Engineer: A glutamine on one of the target's strands sits among the residues this antibody touches, with a lysine and a tyrosine just before it. The target is an FeS cluster biogenesis domain-containing protein from Bacillaceae, possibly just one domain of it, and the binder is an Fv.

Target sequence: MKVHFTELAKDQLDSYYNEHQQQAGLQLLYDTDGCGCSVDGVFILTIQDEQEHVDMELSSNYRPVGIESRHAVFLDEEMTVDFLPKYQTFMLKSDQQIINPRMRFVSRRENDGEET

Starting design: VH: QVQLPESGPRLVKPSETLSLTCSVSGESIDYEYYSWTWIRQHPGKGLEWIGNINNVGFKAYSPSLKTRLTISIDTSKNQFYLRLNSATAADTAVYYCARGLFITDDDVVHLFLMDVWGQGTTVTVSS VL: DIVMTQSPLSLPVTPGEPASISCRSSQSLVDSNGGNLLDWYLQKPGQSPQLLIYLVSNRFSGVPDRFSGSGSGTYFTLKISRVEAEDVGVYYCMQDYNDLYTFGQGTKVEIK

The two are predicted to dock like this:
Amino acid sequence: MKVHFTELAKDQLDSYYNEHQQQAGLQLLYDTDGCGCSVDGVFILTIQDEQEHVDMELSSNYRPVGIESRHAVFLDEEMTVDFLPKYQTFMLKSDQQIINPRMRFVSRRENDGEET
Amino acid sequence: QVQLPESGPRLVKPSETLSLTCSVSGESIDYEYYSWTWIRQHPGKGLEWIGNINNVGFKAYSPSLKTRLTISIDTSKNQFYLRLNSATAADTAVYYCARGLFITDDDVVHLFLMDVWGQGTTVTVSS
Amino acid sequence: DIVMTQSPLSLPVTPGEPASISCRSSQSLVDSNGGNLLDWYLQKPGQSPQLLIYLVSNRFSGVPDRFSGSGSGTYFTLKISRVEAEDVGVYYCMQDYNDLYTFGQGTKVEIK
């Protein structure tokens, strides 16, 4: 399972990593808010949290990307993460479908962020 | 009431860096549907968009300025910033900061508009 | 790049008379959802710009109903049904179709 980041997506994420002196990998997190069922969730892009166990790593042309393996059924074998400047957000897609046309980036920090 | 005062040096020498601060008051800058925007207006000319930055630091830059331009945000100070390197006389303008708002419909963003503007600050680039 | 062209660039008016300003884009501003991504701003003398109209025809909060917008595709019009002295200033159209937010050159409305 493979994810390709476009140059626009990498440029924006590099700015975030540099500004916040971030070191952790990325995660595609399946968010089920508003539905309560696993089939009505959406993926968000976030910083990999050491307290959350990612049990599957995707092949990436950028930083390490993790998922929970139980959510792999909602993804495709080859995916692209693109950045949409007009909306200042991302798109997750494959050759066959748009998985999330406006994928949010959620910054995750442990505790208050001063210890990390 | 939301206010966006601009501040920084009014005189910049050629080849030096133009640096401005926008201080947001009356609300938090840390909101995902706002895009904090820089606009300028050259003497006797119209408005020119420079770039924007959101609460997590994602940016869009005018292609004509992109190679010299840095926009940054500090949510803890409720401020965002403009840096334009290698200033020339062509950078002489009134600089405005503005609050951009994304209009959404069912979590789909359709429109960007600038609903709150600062008072503007004049920057002159001259020897 | 999308070029925005306004006409006229200068518009002297008598109070109580109508005014009309046009804006042309170098390409269609209709997005995939059928929306026309064009807005109007006003800069009164000595003031910062203010939003007047968004998405061609929607008046922003507090904008009097004598202001109206129309148009589609590449051609748009702002009308003031009865100009008041407080309506003087420079009117700008702006496109929000792509990653470039481009303004027209401005139309200066002034009392003659």

How do the two meet?

Analyst: Every structure and binding outcome here is computed, not measured. Numbering runs sequentially along each chain. HC and LC mark the antibody's heavy and light chains, and unmarked residues are the target's.

The glutamine is Gln88. HC Ser35 hydrogen-bonds to it and HC Asn54 rests against it. HC Phe58 binds it through its backbone while nestling among Gln12, Leu13, Phe83, Phe90 and Phe105, and the HC Lys59 backbone bonds to Gln12. Nearby, HC Phe102 lies against Lys86 and Tyr87, the LC Asp96 backbone bonds to Lys86, and LC Asp99 touches Pro85.

Engineer: Each round builds on the running best, initially this design. Characterise the binding outcome of HC A60M+V109W.

Analyst: Impaired binding is predicted. HC Ala60 in CDR-H2 only grazes Pro85 and Gln88, and HC Val109 in CDR-H3 has no lasting target contact. With both enlarged, the variant cannot be placed reliably, so the contacts don't reveal which mutation is responsible.

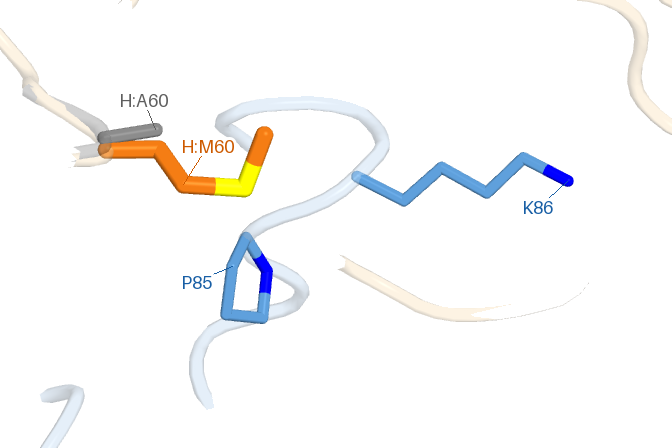
HC A60M near Pro85 and Lys86, with the old side chain gray, the new one orange and target residues blue. In every panel, a dashed line is a polar contact in that particular model; the text follows the consensus of the predictions, so the two can differ.

Engineer: Relative to the running best, is HC V56F+F102W a tighter or a looser binder?

Analyst: Much tighter in the prediction, and it becomes the running best. In CDR-H2, HC Val56 only brushes Tyr16, His20 and Phe105, whereas phenylalanine settles against Tyr16, Phe105 and Ser107. A ring plausibly suits those aromatic neighbours. In CDR-H3, HC Trp102 lies against Tyr87 and Gln88 and hydrogen-bonds to the Lys86 backbone, which the old phenylalanine side chain cannot do. New hydrogen bonds also link HC Asn52 to Gln88, and LC Tyr97 and LC Tyr101 to Lys86. The gain belongs to the pair.

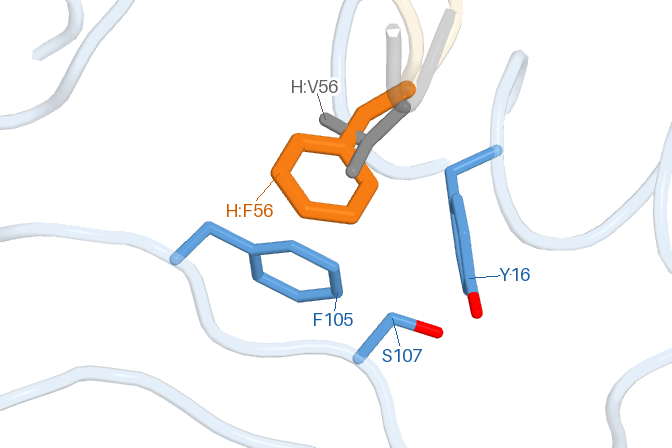
HC V56F with Tyr16, Phe105 and Ser107.

Engineer: Does the antibody bind the target better with HC E32S?

Analyst: No, it is predicted to bind worse. HC Glu32 in CDR-H1 forms a salt bridge with Arg104 on a target loop. Serine is shorter and uncharged, and hardly reaches the arginine. As this is a lone mutation, the lost charge pair is the likely cause. The glutamate stays.

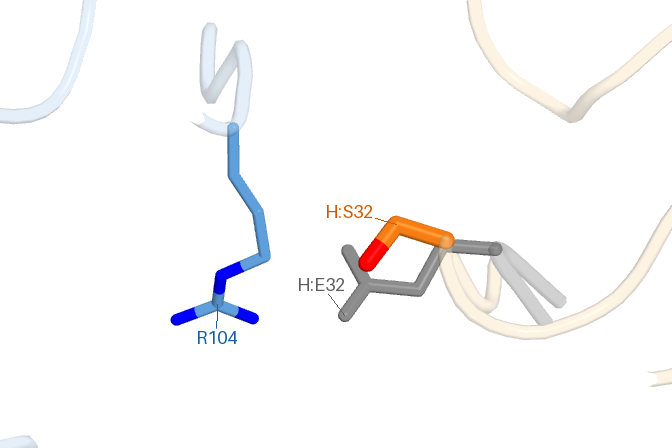
HC E32S beside Arg104.

Engineer: If HC G57L+F58R were made, would binding suffer?

Analyst: Yes, predicted binding suffers badly. In CDR-H2, HC Gly57 skims Gln12, and HC Phe58 occupies the largely hydrophobic pocket lined by Leu13, Phe83, Phe90 and Phe105. No dependable pose emerges for the variant. A charge probably suits that pocket poorly, though replacing glycine could also strain the loop.

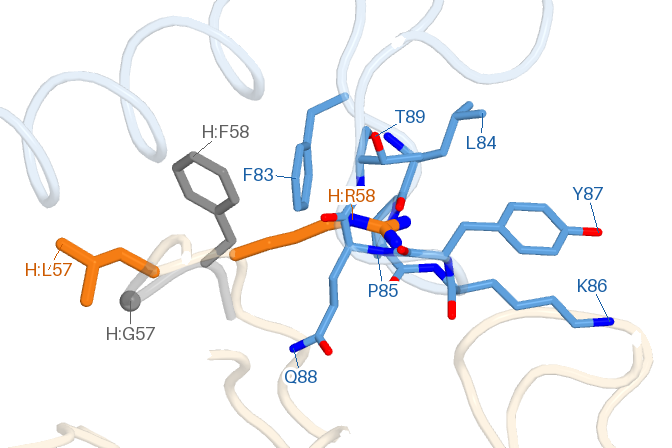
HC G57L+F58R laid onto the earlier design's pose, with the target stretch from Phe83 to Thr89.

Engineer: Real talk, is HC H110D bad news for binding?

Analyst: No, good news: predicted binding rises, and this becomes the running best. HC His110 in CDR-H3 leans on Tyr87. Aspartate keeps that contact and adds a salt bridge with Arg102, on the same target loop as Arg104. The new charge pair seems to outweigh the loss of a hydrogen bond between HC Lys59 and Ser15.

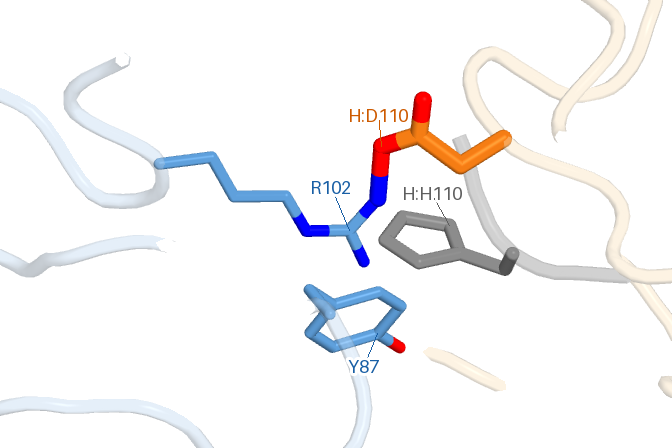
HC H110D with Tyr87 and Arg102.

Engineer: What happens to binding in the HC D30Y+F58G variant?

Analyst: It is expected to drop sharply. HC Asp30 in CDR-H1 has no persistent target contact, while glycine at HC 58 removes the whole ring from the pocket. The variant's placement is uncertain. An emptied pocket is the natural suspect, but the tyrosine may contribute.

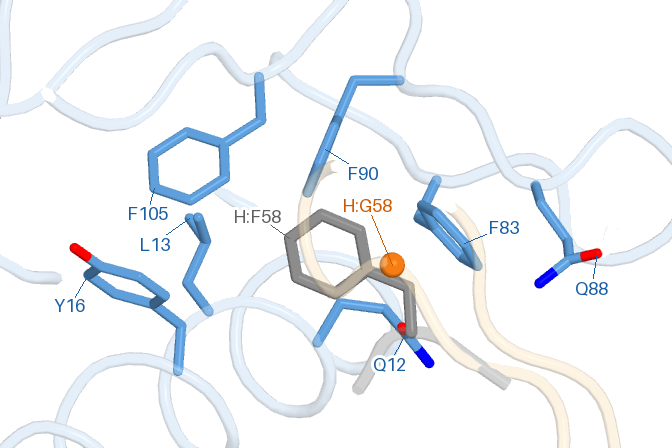
HC F58G with Gln12, Leu13, Phe83, Gln88, Phe90 and Phe105.

Engineer: How would you characterise HC Y33M+S35D?

Analyst: Severely impaired binding, as modelled. Both sit in CDR-H1, where HC Tyr33 lightly touches Arg104 and HC Ser35 hydrogen-bonds to Gln88. There is no trustworthy pose to inspect afterwards. Aspartate may be too large or too charged for the serine's place, or the tyrosine may support the loop.

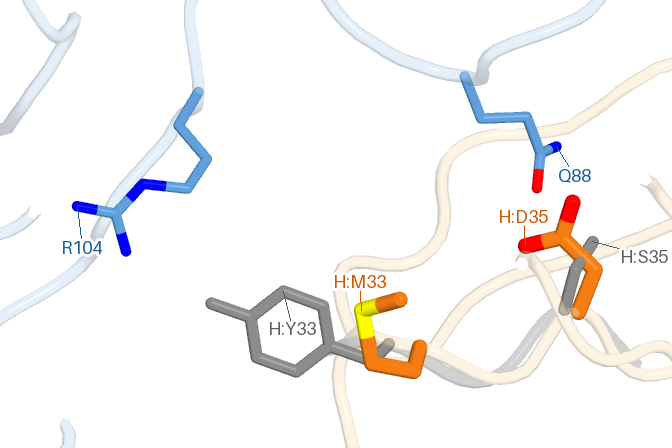
HC Y33M+S35D with Gln88 and Arg104.

Engineer: Is LC D96G+Y101F tighter or looser than the running best?

Analyst: Far looser, by prediction. Both CDR-L3 residues hold Lys86 in the running best. LC Asp96 offers a salt bridge and a hydrogen bond from its backbone, and LC Tyr101 lies against the lysine and bonds to its backbone. The mutations remove the charge and the hydroxyl together, which may explain why the variant finds no convincing pose.

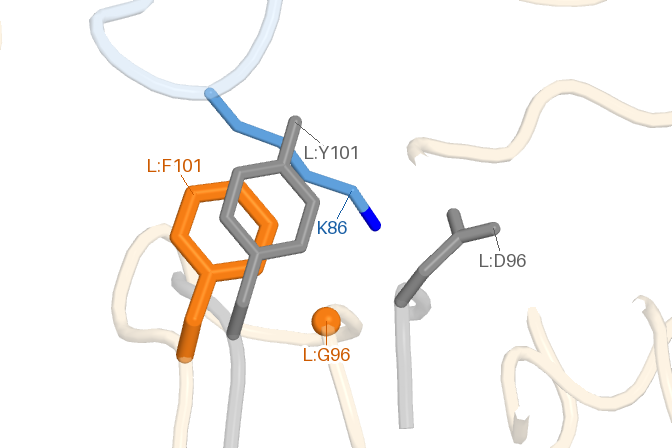
LC D96G+Y101F around Lys86.

Engineer: Does HC F56V+LC Y97F bind better?

Analyst: No, the prediction is worse. Returning HC 56 to valine trades firm contact with Tyr16 and Phe105 for glancing ones. In CDR-L3, LC Phe97 lacks the backbone hydrogen bond that tyrosine makes to Lys86, presumably an indirect effect, since that bond doesn't use the hydroxyl. LC Tyr101 also stops resting on Lys86. Hydrogen bonds gained from HC Lys59 to Ser15 and HC Asp110 to Tyr87 apparently don't compensate. This fits a preference for a ring at HC 56 without isolating it.

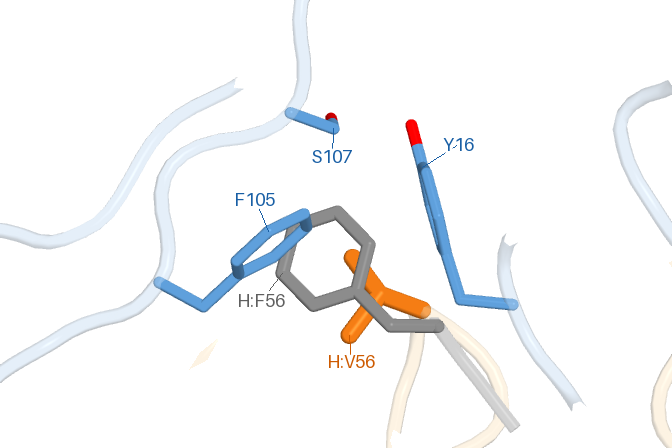
HC F56V with Tyr16, Phe105 and Ser107.

Engineer: Would binding suffer with HC N54M+F56S?

Analyst: Yes, the computed loss is large. In CDR-H2, HC Asn54 sits against Gln88 and HC Phe56 against Tyr16 and Phe105. The variant has no reliable binding geometry. A small polar serine would probably leave the aromatic patch uncovered, and methionine might crowd Gln88.

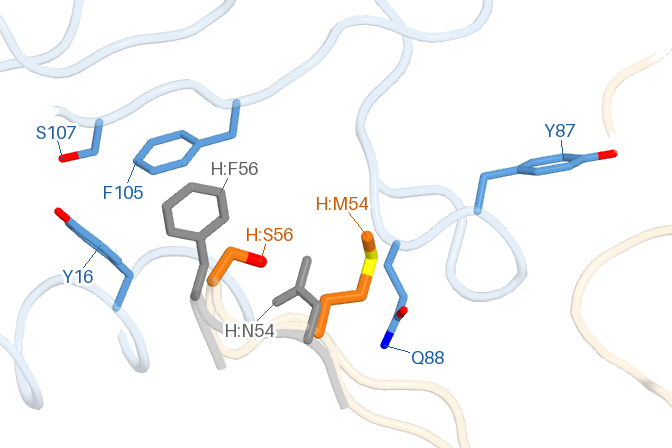
HC N54M+F56S laid onto the earlier design's pose, with Tyr16, Tyr87, Gln88, Phe105 and Ser107.

Engineer: Is HC A60Y+W102L bad news?

Analyst: No, predicted binding rises, making this the running best. HC Ala60 contacts Pro85, and tyrosine extends across both Pro85 and Lys86. HC Trp102, by now against Lys86 and Tyr87, gives way to a leucine against Tyr87 and Gln88. HC Thr104 gains contact with Tyr87 and bonds to Arg102 through its backbone, and HC Lys59 regains Ser15.

There are costs: the LC Asp96 salt bridge and the hydrogen bonds from HC Asn52 to Gln88 and LC Tyr101 to Lys86 disappear. Perhaps the smaller leucine lets CDR-H3 settle closer while tyrosine covers Lys86, but neither mutation can take sole credit.

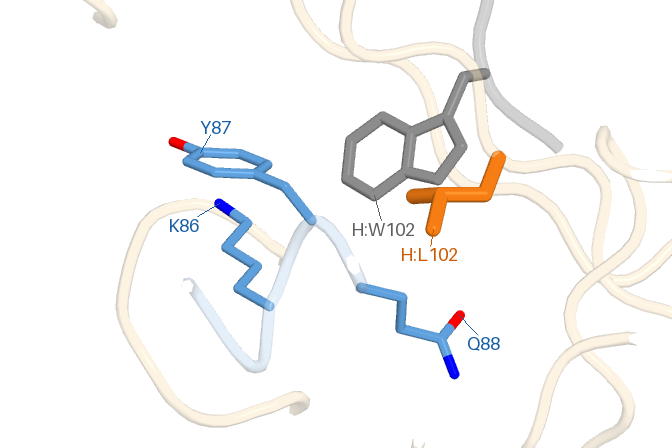
HC W102L with Lys86, Tyr87 and Gln88.

Engineer: What happens to binding with LC L37F?

Analyst: It falls steeply in the prediction. LC Leu37 in CDR-L1 scarcely meets Lys86. Phenylalanine presses against it, and the pose shifts. HC Phe112 picks up Tyr87, and LC Asp99 picks up Pro85 and the Lys86 backbone. However, HC Tyr60 loses Lys86, HC Leu102 loses Tyr87 and HC Lys59 loses Ser15. The added bulk appears to displace a better arrangement, so a new local contact can be costly overall.

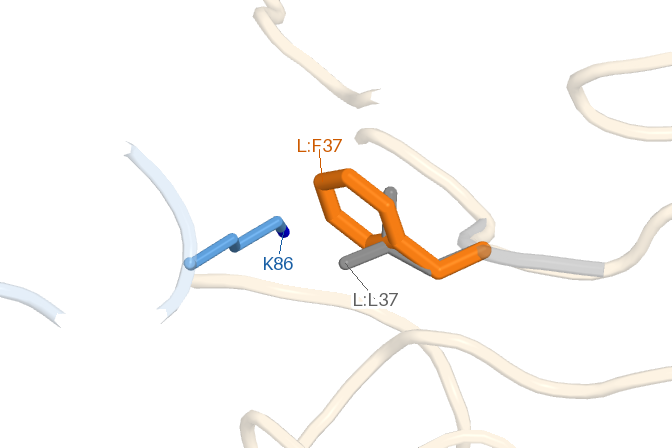
LC L37F beside Lys86, with the old binder laid onto the new pose.

Engineer: Characterise the outcome of HC Y60M+L102H.

Analyst: Strongly impaired binding is predicted. HC Met60 still covers Pro85 and Lys86, but HC His102 only skirts Lys86, Tyr87 and Gln88, losing leucine's close fit. HC Thr104 lets go of Tyr87 and Arg102 too. The visible damage is in CDR-H3, suggesting that the more polar histidine fits poorly, although methionine isn't cleared.

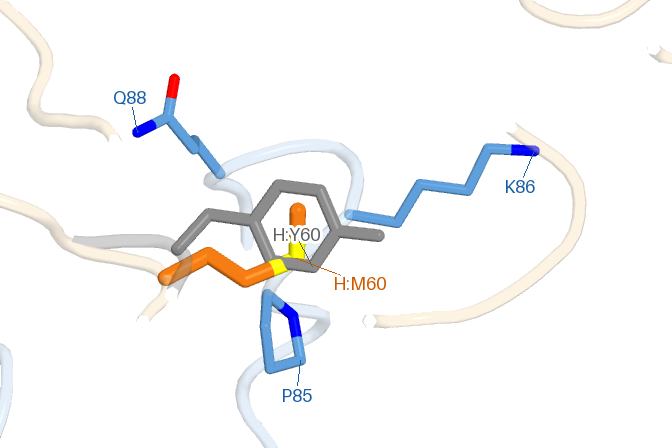
HC Y60M with Pro85, Lys86 and Gln88.

Engineer: Against the running best, is HC F56Q+K59L tighter or looser?

Analyst: Much looser, as computed. HC Gln56 keeps contact with Phe105 and bonds to its backbone, but gives up Tyr16. HC Leu59, also in CDR-H2, retains the backbone bond to Gln12 but cannot make lysine's bond to Ser15. HC Phe58 loses Leu13, HC Leu102 loses Gln88 and HC Thr104 loses Arg102. The new hydrogen bond seems a poor exchange for the grip on the helix carrying Leu13, Ser15 and Tyr16.

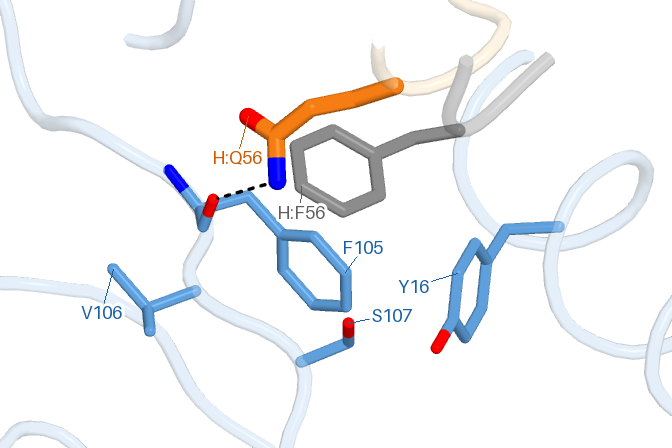
HC F56Q with Tyr16, Phe105, Val106 and Ser107.

Engineer: Does the antibody bind better with HC N52D+Y60F?

Analyst: No, far worse in the prediction. In CDR-H2, HC Asp52 forms a hydrogen bond to Gln88, which the asparagine only grazes. HC Phe60 keeps Pro85 but loses Lys86. Although LC Asp99 gains Pro85, HC Lys59 loses Ser15, HC Leu102 loses Gln88 and HC Thr104 loses Tyr87. Either the missing hydroxyl or a partly buried charge could be at fault.

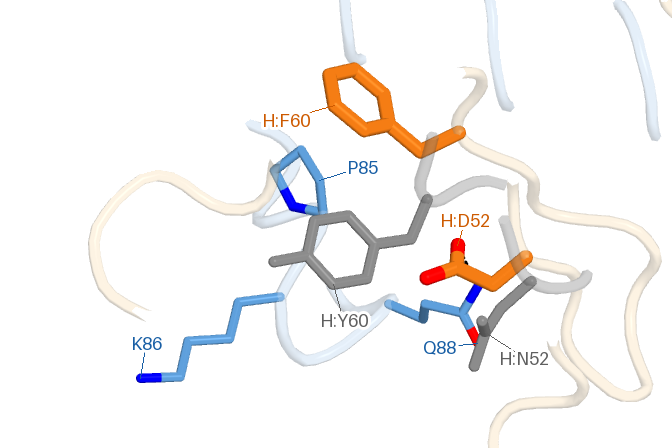
HC N52D+Y60F with Pro85, Lys86 and Gln88.

Engineer: If HC F58R+T104P were made, would binding suffer?

Analyst: Yes, heavily, according to the prediction. Arginine again replaces the pocket-filling HC Phe58. Proline could reshape CDR-H3 where HC Thr104 touches Tyr87 and bonds to Arg102 through its backbone. With no credible pose for the variant, both explanations remain inferences.

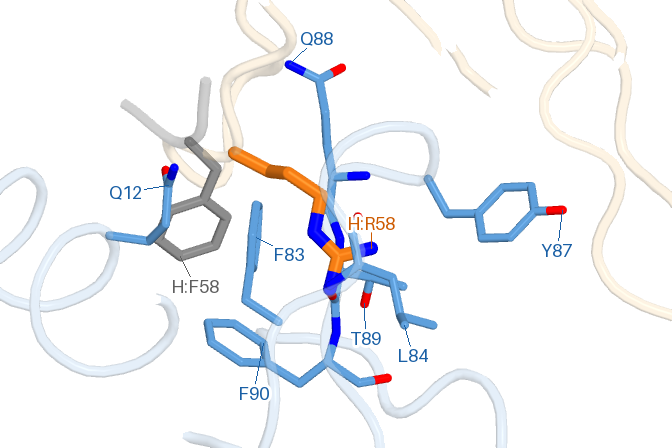
HC F58R laid onto the earlier design's pose, with Gln12, Phe83, Tyr87, Gln88 and Phe90.

Engineer: Which design comes out best overall?

Analyst: The one with HC V56F+A60Y+F102L+H110D and an unchanged light chain. It is predicted to bind far better than the start, and its modelled interface is confident.

Final design: VH: QVQLPESGPRLVKPSETLSLTCSVSGESIDYEYYSWTWIRQHPGKGLEWIGNINNFGFKYYSPSLKTRLTISIDTSKNQFYLRLNSATAADTAVYYCARGLLITDDDVVDLFLMDVWGQGTTVTVSS VL: DIVMTQSPLSLPVTPGEPASISCRSSQSLVDSNGGNLLDWYLQKPGQSPQLLIYLVSNRFSGVPDRFSGSGSGTYFTLKISRVEAEDVGVYYCMQDYNDLYTFGQGTKVEIK

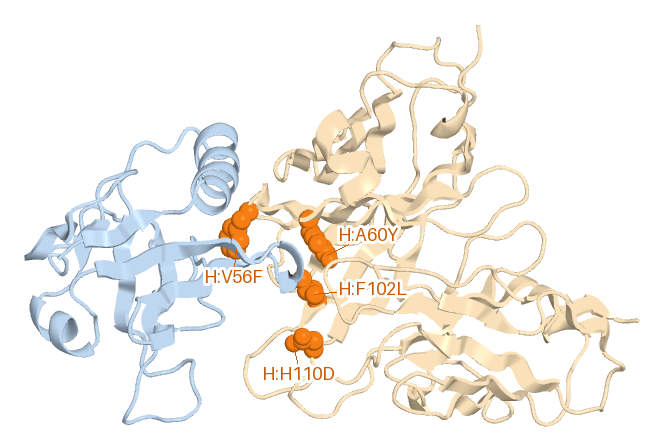
The whole final complex, with the target pale blue, the binder pale orange and side chains that differ from the start as orange spheres.

Engineer: So what does this target want from a binder?

Analyst: The predictions favor aromatic rings in CDR-H2: HC Phe58 in the hydrophobic pocket, HC Phe56 against Tyr16 and Phe105, and HC Tyr60 across Pro85 and Lys86. They favor a hydrophobic residue at HC 102 beside Tyr87, with leucine serving alongside HC Tyr60. Those preferences all rest on paired mutations. Single mutations support acidic side chains facing the arginine loop, with HC Glu32 meeting Arg104 and HC Asp110 meeting Arg102.

The favored design also keeps hydrogen bonds from HC Ser35 to Gln88, HC Lys59 to Gln12 and Ser15, HC Thr104 to Arg102, and the LC Asp96 and LC Tyr97 backbones to Lys86. The predictions argue against extra bulk at LC 37 and against losing the charge at HC 32. With less certainty about the individual mutation, they disfavor charging or emptying the pocket at HC 58, small or polar residues at HC 56, histidine at HC 102, and new aspartates beside Gln88.